The target is a protein-tyrosine-phosphatase from a candidate division Zixibacteria bacterium.

Target sequence: MAEDQNNLFRVLFVCTGNTCRSPMAHGILRKMAAEEGLDFMDVESAGIGTYNGYPPSGYAVQTALRDDVDISDVHSTQLTPELMKEADIVIAMAKNHYDRMRSLYPENFHKVYMLKAFPDQNGDDSLSVADPIGLDAKFYERTYAEIKWELERIWPDIKKRYQNKLGKQI

Starting nanobody, numbered sequentially along the chain: QVQLVESGGGLVRPGGSLRLSCAASGSIAPFDILGWYRQAPGKQRELVARISSRGNTEYADSVKGRFTISRDNAKNAVYLQMNSLKPEDTAVYYCNAYTKGGNKPNYWGQGTQVTVSS

Predicted starting complex, target first:
């Protein structure tokens, strides 16, 4: 029999390289969960076009650290069918990630959302988080702030889903 | 190579108590989540109790109020105090250790038999 996931509540962030946008989202949500003692939430991130083991972009690390979010341990991970199957919620940072997962993982697509659309399942490109790669620290700061604001917006719904899966009162 | 070693199983009368222990060997760092699962004959393995490195716990409904999980991070060990045992608690009990992250292995002990019978 396949090994259990230990009945964790898993949130998976997906972008292209898993070095900029999704590592920042990963770190922010991980910190939010830790601050509220949600120890059975497992936050992961992956890329649709990457290799395993790349560190986060230097600007992403520096930007997150200014908010006391340490992402230096978040190394790039290829998106796999196993990650898609194990996740409870999959959050695409942009429309191209959302569309790619719809094409490649139709069996698990019912749990895929764009960050700025969640909890609605909507693939509108106006709801994409812009890619800061190749841009200066100021763009990374704006991207980080946007991601954080959206994660704070959706946090009550994320907690409700955590509670529903694990039977815990928040 | 991490190995989990359970102890404390045995035969006990209904209403009795047992304390299960599990220690990890070959590991340097504490695990994020330690837990106990059980499997009765003909049934699927089910969660009994688990505990995070910060001390947060979760229990199966069937054992709440009767079982208490605890851990010793310095010893990398987990314990299950089982009180008011019932015949339906009869199972093989497995220790489990998990570190969060997608590709981290899930470690299981060999199991220890708990039998509750008159």

All structures and outcomes here come from a prediction model rather than measurement, and real binding may differ.

Round 1 makes K100L in the binder's CDR3, and the ranking is essentially unchanged. Lys100 hydrogen-bonds to the backbone of target Asp39 and Met41 and rests against Asp42. Leucine loses those bonds but keeps the Asp42 contact and reaches target Leu8, so hydrophobic packing may offset the polar loss. The starting design remains the current lead.

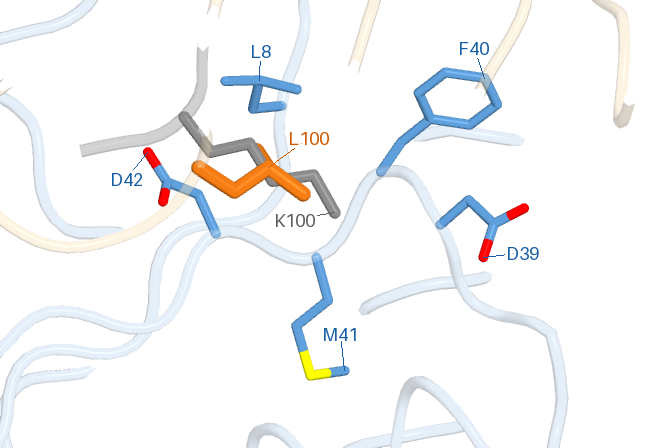
K100L, with the old side chain in gray, the new one in orange, and target Leu8, Asp39, Met41 and Asp42 in blue. In every panel, a dashed line is a polar contact in that particular model; the text follows the consensus of the predictions, so the two can differ.

Round 2 combines I33L+S52H, and predicted affinity falls sharply. In the current lead, Ile33 of CDR1 lies against target Leu8 and Phe40, while Ser52 of CDR2 hydrogen-bonds to target Asp39. The variant cannot be placed reliably on the target, and this round alone cannot separate the effects of the two substitutions.

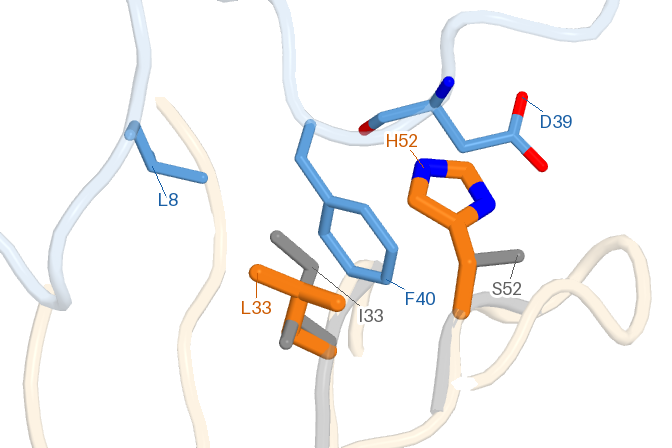
I33L+S52H laid onto the earlier pose, beside target Leu8, Asp39 and Phe40.

Round 3 tries S52K, which ranks lower. Lysine could in principle pair with target Asp39, but the binder's placement becomes uncertain. Serine already reaches that carboxylate, so a much longer side chain may not fit despite its complementary charge.

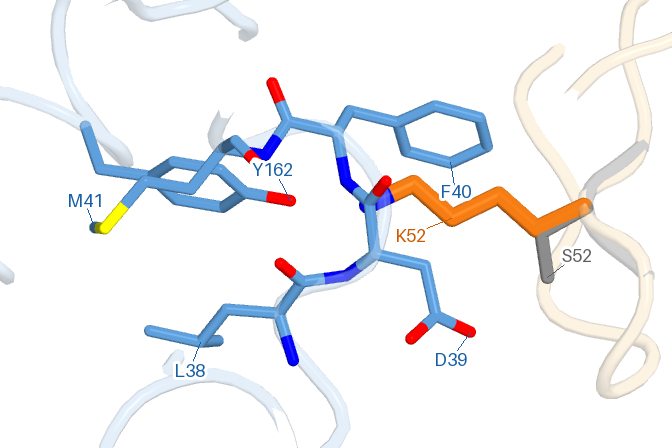
S52K laid onto the earlier pose, near target Leu38, Asp39, Phe40 and Tyr162.

In round 4, S52H is tested alone, and the modelled interface deteriorates severely. Again no dependable pose emerges. The histidine ring probably cannot reproduce serine's close hydrogen bond to target Asp39 in the space available. This substitution is enough to account for the drop in round 2, leaving the effect of I33L unknown.

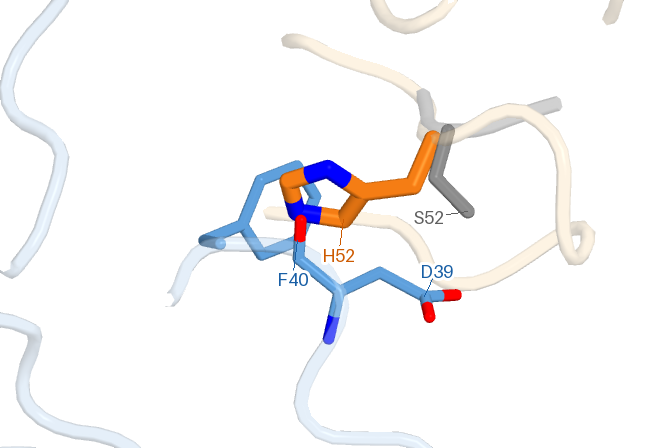
S52H overlaid on the earlier pose, with target Asp39 and Phe40.

Round 5 introduces S52D, which is far inferior by the score. There is no trustworthy pose to inspect, but the chemistry suggests a cause: a hydroxyl that bonds to target Asp39 becomes a carboxylate that would repel it.

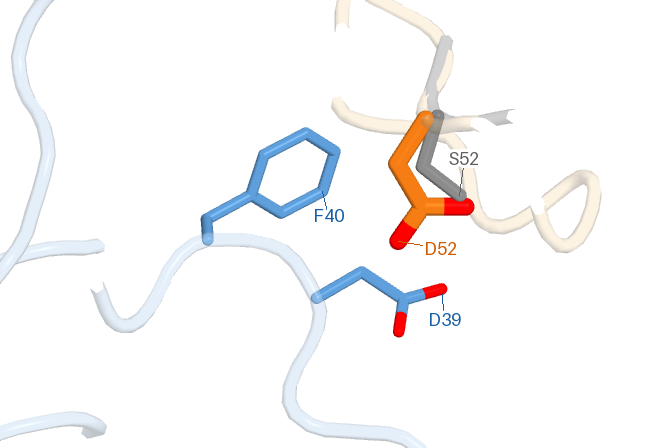
S52D overlaid on the earlier pose, next to target Asp39 and Phe40.

With N96R in round 6, predicted affinity holds level. Asn96 of CDR3 only grazes target Asn6, whereas the longer arginine packs against it and hydrogen-bonds to the backbone of target Gln5. Other contacts appear too, but binder Arg54, Asn56 and Tyr98 lose their bonds to target Ala34, Gly37 and Asp42, respectively. Gains and losses seem to cancel, and the substitution is not kept.

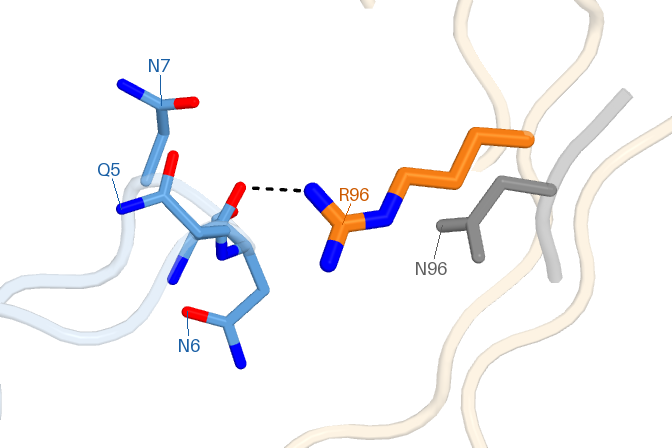
N96R with target Gln5, Asn6 and Asn7.

Round 7 makes G102N in CDR3, and the modelled interface improves. Glycine offers only a backbone hydrogen bond to target Glu44. With asparagine the pose shifts, and the residue lies against target Glu44, Thr77 and Leu83, hydrogen-bonding to Thr77 and the Ser45 backbone. An amide can both donate and accept hydrogen bonds, which plausibly suits this largely polar patch. The variant becomes the current lead.

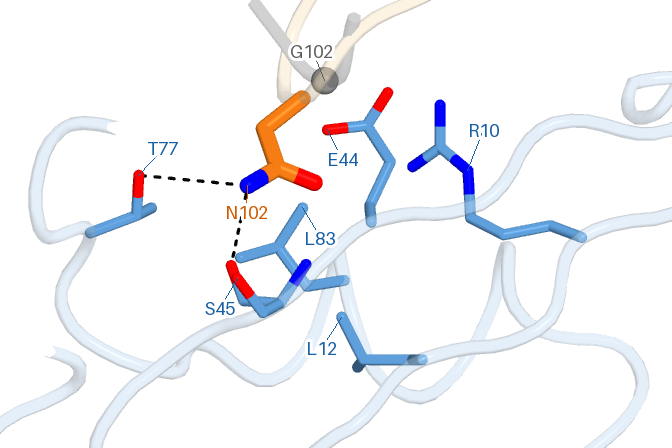
G102N among target Glu44, Ser45, Thr77 and Leu83.

Round 8 tests S52G, and predicted affinity falls. Without the hydroxyl, this position loses its hydrogen bond to target Asp39 and hardly meets the surface. Binder Asn102 also loses its bonds to target Ser45 and Thr77. Small size alone is apparently insufficient at position 52, so serine stays.

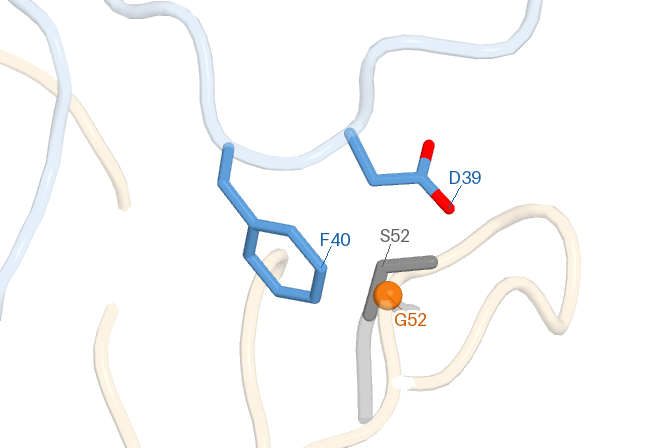
S52G beside target Asp39 and Phe40.

In round 9, N56T in CDR2 ranks about even with the current lead. Threonine keeps the hydrogen bond to target Asp39, gives up the one to the Gly37 backbone and adds packing against Phe40. The exchange appears balanced and is not carried forward.

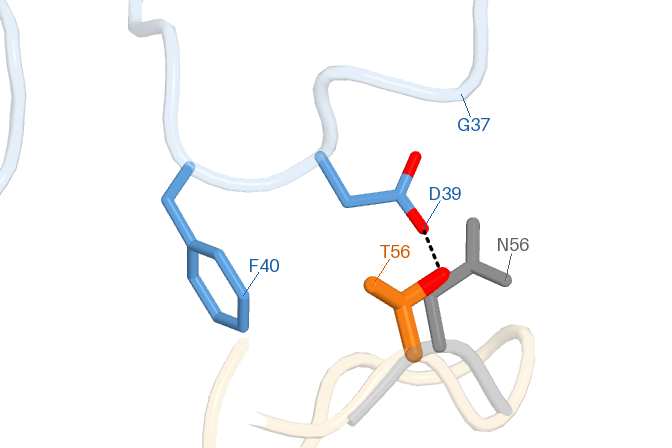
N56T with target Gly37, Asp39 and Phe40.

Round 10 tries N102T, which is inferior by the score. Threonine hydrogen-bonds to target Glu44 but lacks asparagine's contacts with Ser45, Thr77 and Leu83, and binder Gly101 loses its own bond to Glu44. The shorter, branched side chain probably cannot reach across the patch, even though it is polar.

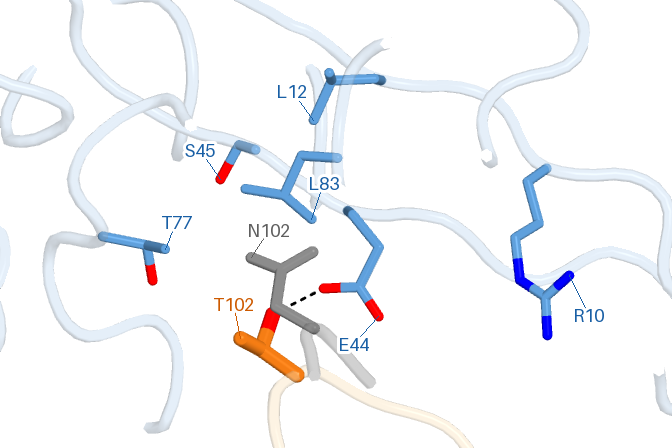
N102T near target Glu44, Ser45, Thr77 and Leu83.

Round 11 pairs N56I+E58Q in CDR2, and predicted affinity rises. Ile56 still rests against target Asp39 but cannot make asparagine's hydrogen bonds. Gln58 keeps the contact with target Phe40, adds one with Ile170 and hydrogen-bonds to the Leu166 backbone. Replacing a carboxylate with a neutral donor may help near this acidic stretch of the target, as may a more hydrophobic residue at 56, but neither substitution is tested alone. Both join G102N in the current lead.

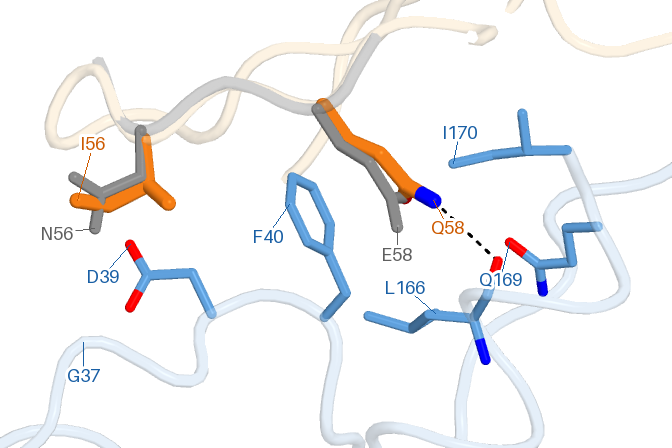
N56I+E58Q with target Asp39, Phe40, Leu166 and Ile170.

Round 12 applies the reversion N102G, and the design ranks lower. Glycine only brushes target Glu44, and the bonds to Ser45 and Thr77 disappear along with the packing against Leu83. This supports the idea that the asparagine side chain still contributes alongside the altered CDR2.

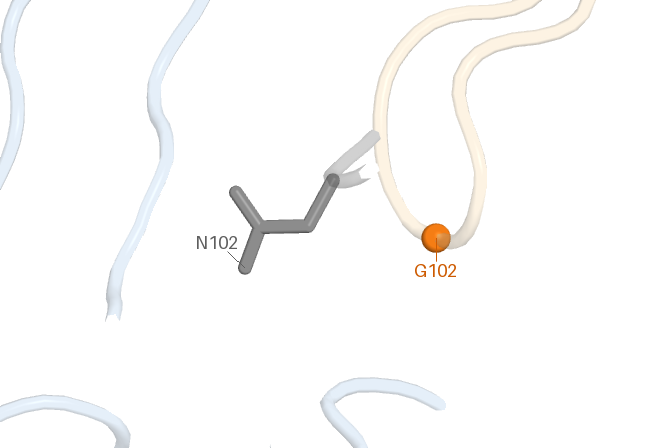
N102G, with the old binder laid onto the new pose.

I56V, in round 13, leaves predicted affinity about where it was. Valine sits against target Asp39 just as isoleucine does, suggesting that the extra carbon matters little. The current lead keeps Ile56.

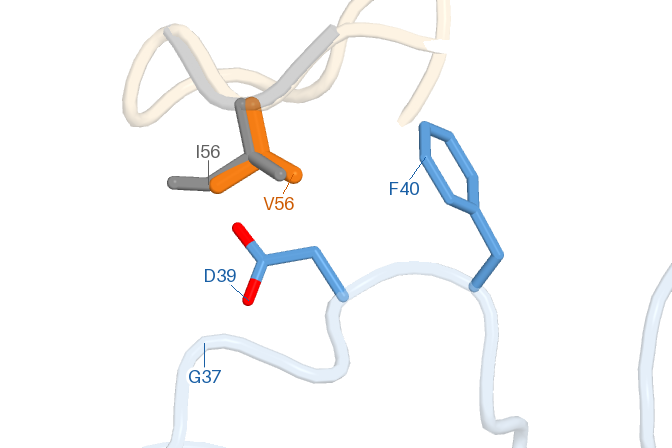
I56V near target Gly37, Asp39 and Phe40.

Round 14 combines Y98M+N102Y in CDR3, and the result is comparable by the score. Met98 retains packing against target Leu8 but loses tyrosine's contact with Asn6 and its hydrogen bonds to Arg10 and Asp42. Tyr102 lies against target Thr77 and Leu83 and bonds to Glu44 through its backbone, while binder Gly101 gains a backbone bond to Asp42. Both substitutions may be neutral, or one may compensate for the other. Neither is kept.

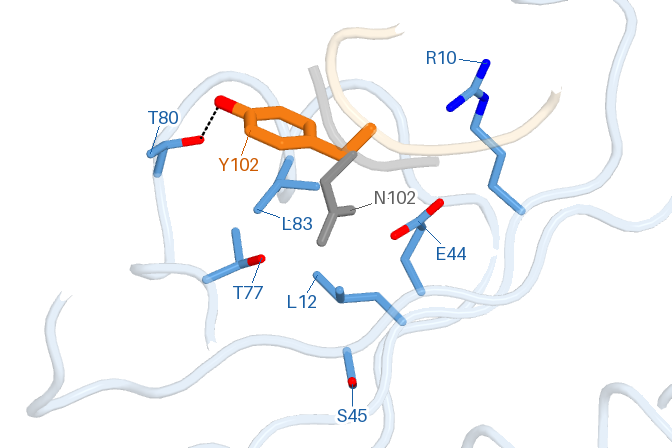
N102Y among target Glu44, Thr77, Thr80 and Leu83.

Round 15 makes P105A in CDR3, and the modelled interface improves greatly. Neither proline nor alanine holds a stable contact with the target, so direct contacts do not explain the gain. Nearby, binder Gly101 switches its backbone bond from target Glu44 to Asp42. Binder Asn102 gives up packing against Glu44 and Thr77 and gains hydrogen bonds to the target's Ser45 side chain and His75 backbone. Proline restricts backbone geometry, and removing it may let the loop settle more favorably. This variant becomes the current lead.

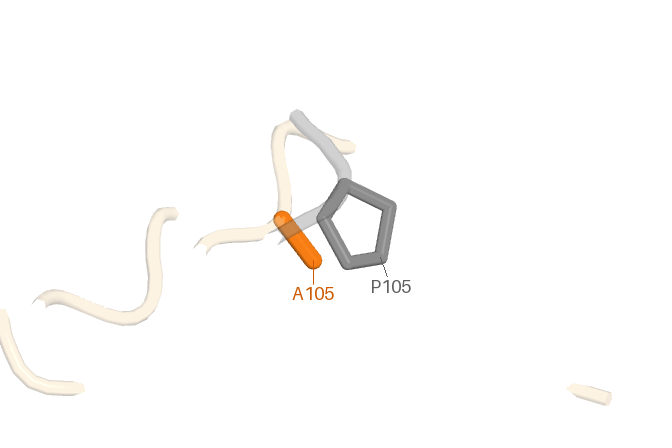
P105A, with the old binder laid onto the new pose.

The best design overall carries N56I+E58Q+G102N+P105A. It ranks far higher than the start, and its interface is predicted with confidence.

Final sequence: QVQLVESGGGLVRPGGSLRLSCAASGSIAPFDILGWYRQAPGKQRELVARISSRGITQYADSVKGRFTISRDNAKNAVYLQMNSLKPEDTAVYYCNAYTKGNNKANYWGQGTQVTVSS

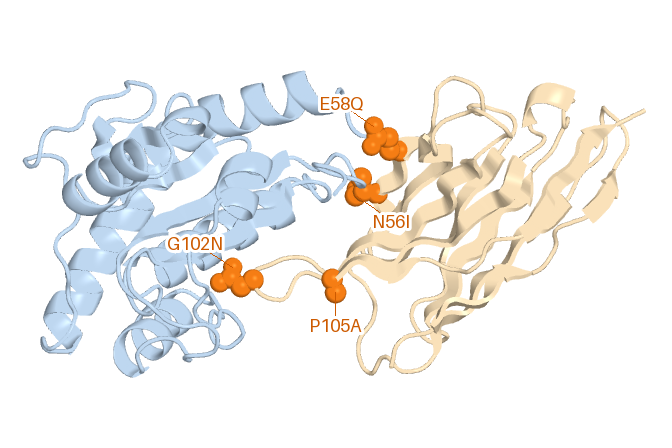
The whole final complex, with the target in pale blue, the binder in pale orange and the side chains that differ from the start as orange spheres.

Against this target, the predictions favor a binder that surrounds Asp39 and Phe40. The clearest preference is for a small hydrogen-bond donor at binder position 52, where serine meets Asp39 beside a salt bridge from binder Arg54. Binder Ile33, Arg50, Ile56 and Gln58 gather around Phe40. Isoleucine or valine at 56 is favored in combination with neutral glutamine at 58.

In CDR3, the predictions favor a side chain at 102 long enough to engage the target around Ser45, with asparagine the best supported, and alanine over proline at 105. Binder Tyr98 and Lys100 contact the region around target Asp42, although the hydrophobic replacements tried there are tolerated, Met98 having been tested only with Tyr102. Binder Lys104 forms salt bridges with target Glu44 and Glu86 in the final model, but its importance is untested. The choices to avoid, by these predictions, are bulky or charged residues or glycine at 52, and glycine or threonine at 102.